# Side-chain substitutions in a minibinder against a bacterial DUF1844 domain

A protein surface that mixes hydrocarbon with charge asks two things of a partner: to cover its nonpolar side chains closely, and to do so without stranding the polar groups beside them. The site considered here, on a bacterial DUF1844 domain-containing protein, is such a surface. It is largely helical, with leucine, isoleucine and phenylalanine lying among serines, a glutamine and several carboxylates.

Target sequence: MTNDKEKEQVEEAYQGASKDALRSIDFPTFILSLASSAQIHLGIVPNPSTGKKEKNNDLARQTIDVISLLEEKTKGNLNKDEEKFLSEILYNLRMIFVEATKSSS

Starting minibinder, 73 residues: SPALVAKSYRFFLKQVRFILKRKLKKADTPAEKKHAADVLFFQTLQLALGYGVTEDEYRATFQKMTDEILAEM

All structures and outcomes below are computed, and none has been confirmed by experiment.

The binder's first helix runs along the target from Ile44 and Glu99, past Ile89, Phe85 and Leu32, to Pro28 and Asp26. Its second helix meets target Ala21, Ser36, Gln39 and Val45. Each round makes one mutation in the baseline, the best design up to that point, and is judged against it.

## Round 1: K7P

The K7P variant is predicted to be inconsequential for binding, and the baseline stands. Binder Lys7, in the first helix, forms a salt bridge with target Glu99, whereas proline makes no lasting contact. The ion pair apparently contributes little, as is common for charges that water can solvate equally well.

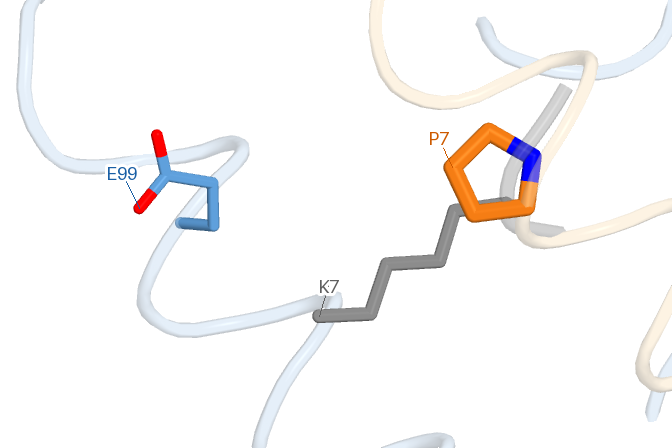
K7P beside target Glu99, with the old side chain in gray, the new one in orange and target residues in blue. Dashes in these pictures mark polar contacts in a single prediction; the text goes by what most predictions agree on, which may be fewer bonds.

## Round 2: K23R

What K23R does to predicted binding is improve it, and the variant becomes the baseline. Binder Lys23, toward the end of the first helix, pairs with Asp26 in a target loop. Arginine keeps that salt bridge and adds a hydrogen bond to target Thr29, plausibly because its broad guanidinium group can serve both partners. Elsewhere, binder Phe11 gains contact with target Leu93 and Ile96 while binder Ile19 loses target Phe85, so the benefit may not be wholly local.

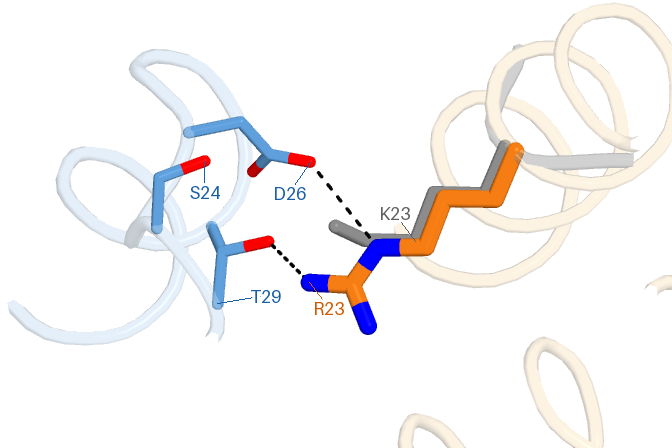
K23R with target Ser24, Asp26 and Thr29.

## Round 3: F12I

F12I produces looser binding in the model and is discarded. Both phenylalanine and isoleucine at this first-helix position rest against target Leu32, so the contacts do not explain the loss. The smaller, branched side chain may simply fill the space less well.

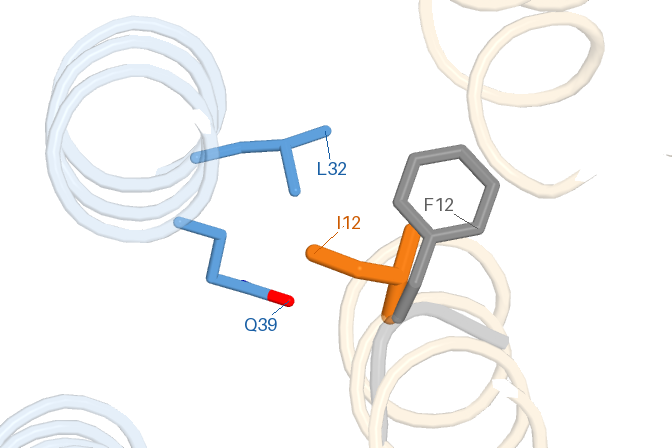
F12I with target Leu32 and Gln39.

## Round 4: L47Y

For L47Y the computed verdict is stabilizing, and the mutation is carried forward. In the baseline, binder Leu47 on the second helix lies against target Leu32 and Ser36. Tyrosine retains both and extends to Ser33. A broad ring with a polar tip probably suits this stretch of target helix, where small serines adjoin a leucine.

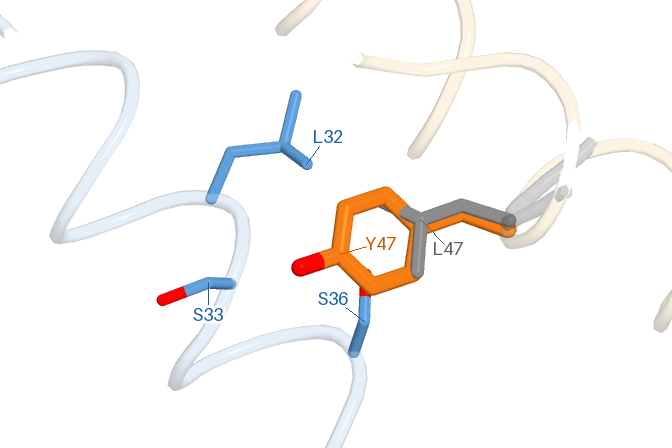
L47Y with target Leu32, Ser33 and Ser36.

## Round 5: K14R

The K14R variant is expected to keep the affinity of the baseline and is not adopted. Binder Lys14, in the first helix, has no persistent partner, while arginine donates a hydrogen bond to target Asn92. The new bond may do little more than replace one to water.

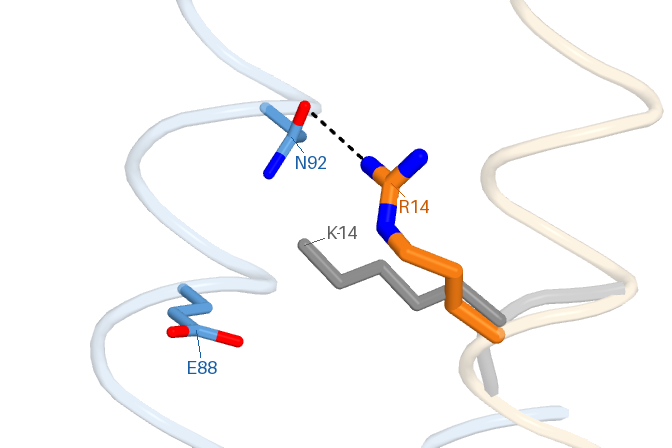
K14R with target Glu88 and Asn92.

## Round 6: Q43R

The calculations indicate that Q43R is neutral toward complex formation, leaving the baseline unchanged. Binder Gln43, in the second helix, only grazes target Leu22, Ser24 and Thr29. Arginine also brushes target Arg23 and Ile25, but these contacts are just as faint, so its extra length seems to find no firm hold.

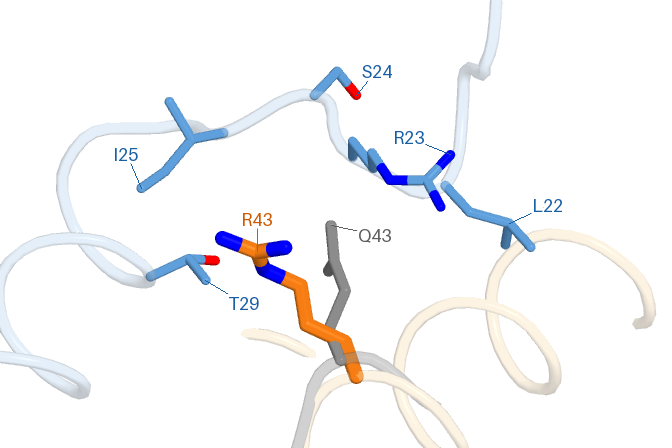
Q43R with target Leu22, Arg23, Ser24, Ile25 and Thr29.

## Round 7: V5L

V5L is judged inconsequential for predicted binding and is set aside. Binder Val5, near the start of the first helix, skims target Ile44 and Lys53. Leucine settles against Ile44, and binder Phe11 picks up target Gln39. Added contact with a loop at the edge of the site appears to be worth little.

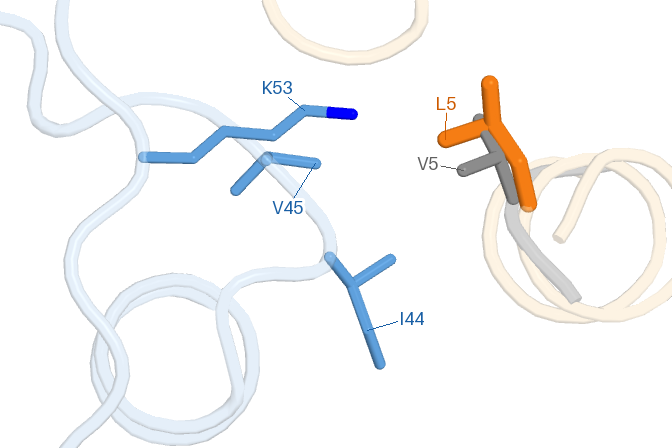
V5L with target Ile44, Val45 and Lys53.

## Round 8: F18N

F18N greatly reduces predicted binding, and the baseline is retained. Binder Phe18, in the first helix, lies against target Pro28, Asp81 and Phe85, whereas asparagine makes only glancing contact with Phe85 and Glu88. Binder Ile19 regains target Phe85, but binder Tyr47 loses target Leu32. A short polar amide presumably cannot cover the proline and phenylalanine rings as an aromatic side chain does.

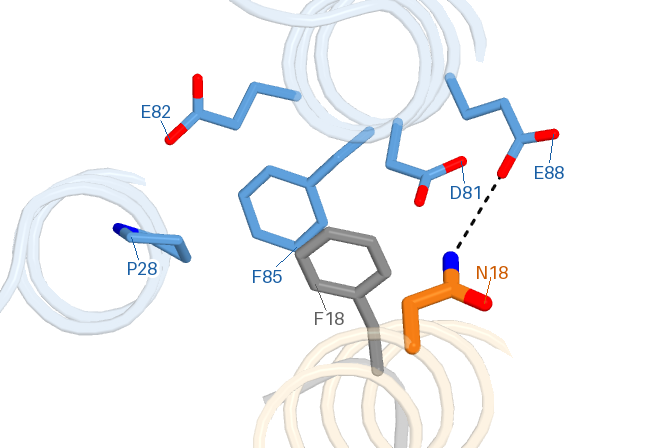
F18N with target Pro28, Asp81, Glu82, Phe85 and Glu88.

## Round 9: Y51I

Y51I produces much looser binding in the model and is dropped. Binder Tyr51, in the second helix, hydrogen-bonds to target Gln39 and leans on Val45. Isoleucine keeps only the Val45 contact. Binder Tyr47 takes up the bond to Gln39 and touches Val45 but leaves Leu32, while binder Phe11 loses target Leu93 and Ile96. The penalty may therefore reflect wider disruption of the packing once the ring is gone.

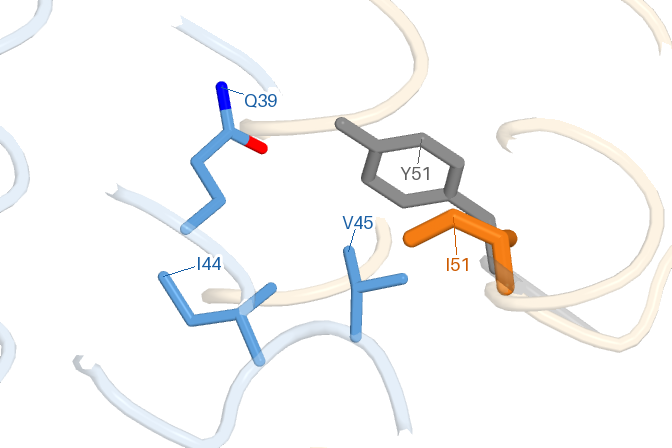
Y51I with target Gln39, Ile44 and Val45.

## Round 10: F18Y

The computed verdict on F18Y is neutral, so the binder keeps Phe18. Tyrosine preserves the contacts with target Pro28 and Phe85, though not that with Asp81. Set beside the asparagine result, this suggests that a polar group is acceptable here provided the ring remains.

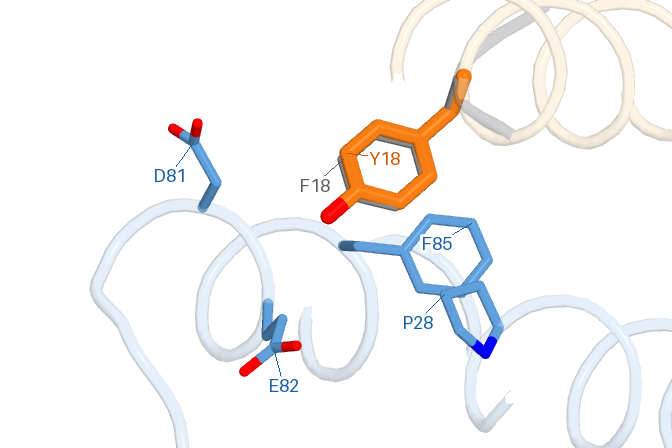
F18Y with target Pro28, Asp81, Glu82 and Phe85.

## Round 11: Q15M

The Q15M variant is predicted to gain affinity and becomes the baseline, keeping K23R and L47Y. Binder Gln15, midway along the first helix, holds a polar amide against target Phe85 and Ile89. Methionine keeps these neighbours and also reaches Leu32 and Ala35. All are nonpolar, so a flexible thioether likely fits among them without the cost of stripping water from an amide.

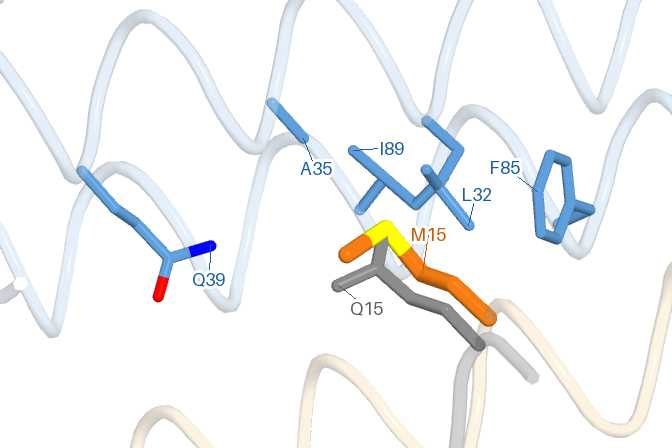
Q15M with target Leu32, Ala35, Gln39, Phe85 and Ile89.

## Round 12: F18Y

With Met15 now in the binder, the calculations again find F18Y neutral toward complex formation, and it is not kept. This time tyrosine matches the contacts of phenylalanine with target Pro28, Asp81 and Phe85 and adds a hydrogen bond to Asp81. The hydroxyl seems to offer no net advantage even when it finds a partner.

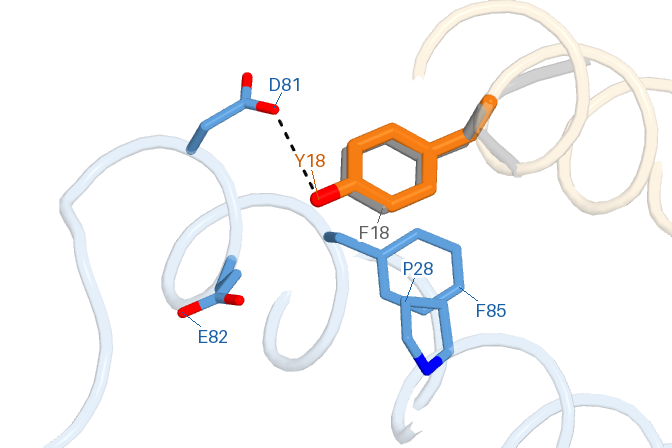
F18Y in the Met15 background, with target Pro28, Asp81, Glu82 and Phe85.

## Round 13: R22K

R22K is inconsequential for modelled binding, and the baseline holds. Binder Arg22, in the first helix, lies against target Pro28 and Glu82 and forms a salt bridge with the latter. Lysine keeps the bridge and the Pro28 contact, so the looser fit against Glu82 apparently matters little.

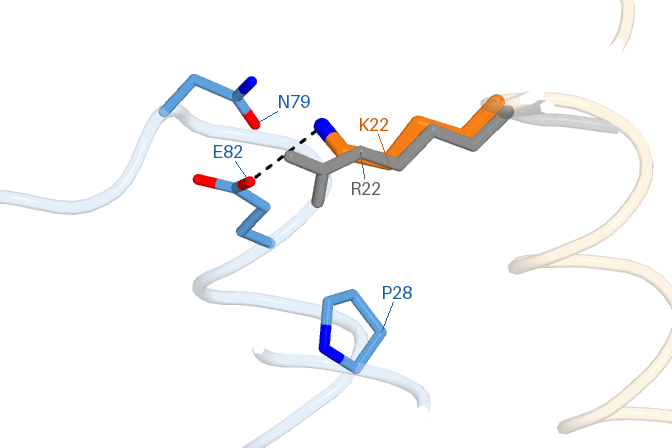
R22K with target Pro28, Asn79 and Glu82.

## Round 14: R22E

What R22E does to predicted binding is essentially nothing, and Arg22 stays in the binder. Glutamate gives up the Pro28 contact and the Glu82 salt bridge, and brings its negative charge close to target Asp81. The contacts alone would suggest a penalty. Its absence may mean that this position is exposed enough for water to screen either charge.

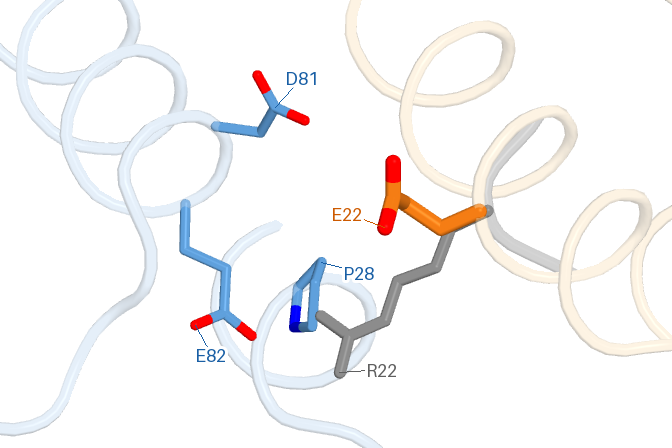
R22E with target Pro28, Asp81 and Glu82.

## Round 15: F18I

F18I produces looser predicted binding and is rejected. Isoleucine still meets target Phe85 but loses Pro28 and Asp81, and binder Tyr47 again parts from target Leu32. Hydrophobicity alone thus seems insufficient: of the side chains tried at position 18, only the aromatic ones span Pro28 and Phe85.

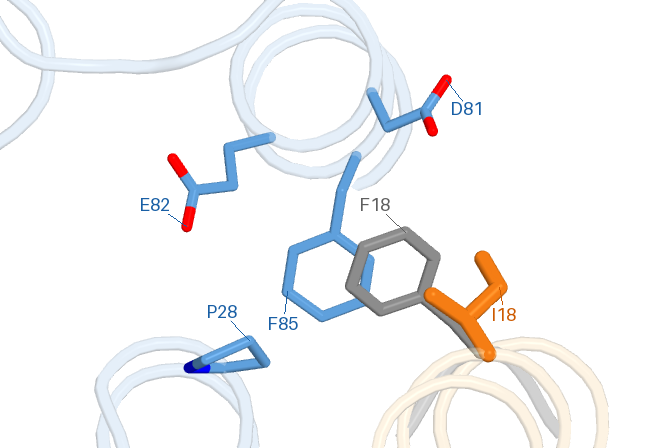
F18I with target Pro28, Asp81, Glu82 and Phe85.

## Round 16: R23L

For R23L the computed verdict is destabilizing, and the baseline is unchanged. Leucine can form neither the salt bridge to target Asp26 nor the hydrogen bond to Thr29, and it finds no stable contact in their place. Binder Arg22 pairs with Asp26 instead, without making up the loss. Together with round 2, this suggests that position 23 benefits from engaging both polar partners.

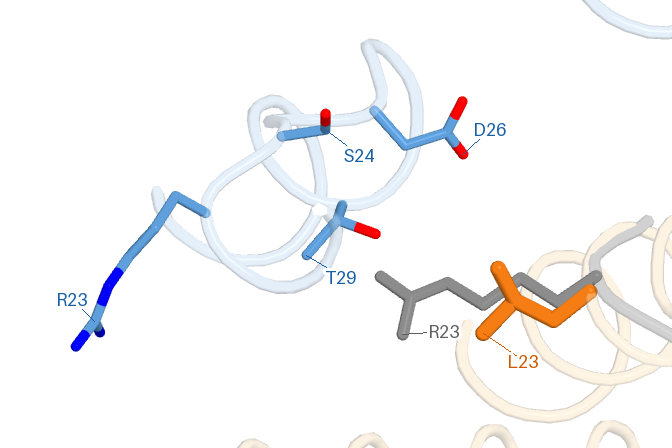
R23L with target Arg23, Ser24, Asp26 and Thr29.

## Round 17: Y51F

The Y51F variant is expected to keep the baseline's affinity and is not adopted. Phenylalanine stays against target Val45 but lacks the hydroxyl that bonds to Gln39. That bond therefore looks dispensable, and the large penalty for isoleucine is better attributed to losing the ring.

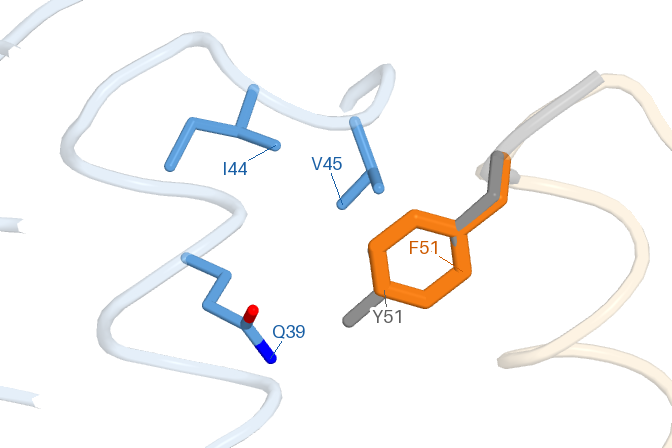
Y51F with target Gln39, Ile44 and Val45.

## The final design

The best design carries Q15M + K23R + L47Y. It is predicted to bind far better than the starting design, and its interface is modelled with confidence.

Final sequence: SPALVAKSYRFFLKMVRFILKRRLKKADTPAEKKHAADVLFFQTLQYALGYGVTEDEYRATFQKMTDEILAEM

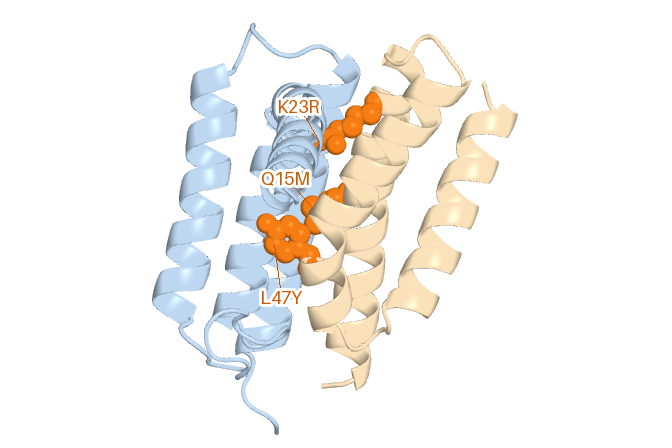
The final complex, with the target in pale blue, the binder in pale orange and the side chains that differ from the start as orange spheres.

## What the target asks of a binder

The predictions favor close nonpolar coverage of target Pro28, Leu32, Phe85 and Ile89. On the binder's first helix, this means phenylalanine over isoleucine at position 12, methionine over glutamine at 15, and phenylalanine or tyrosine at 18. Binder Leu4, Phe11 and Ile19 extend this nonpolar face, although no mutation tests them. On the second helix, the predictions favor tyrosine over leucine at 47, against target Leu32, Ser33 and Ser36, and either phenylalanine or tyrosine at 51, beside target Val45.

The one polar position with a clear predicted preference is binder 23, where arginine engages target Asp26 and Thr29. The salt bridges from binder positions 7 and 22 appear expendable, and extra contacts from 5, 14 and 43 bring no evident gain. The changes to avoid are leucine at 23 and, above all, replacing the rings at 12, 18 and 51 with smaller side chains, with asparagine at 18 and isoleucine at 51 carrying the largest predicted costs.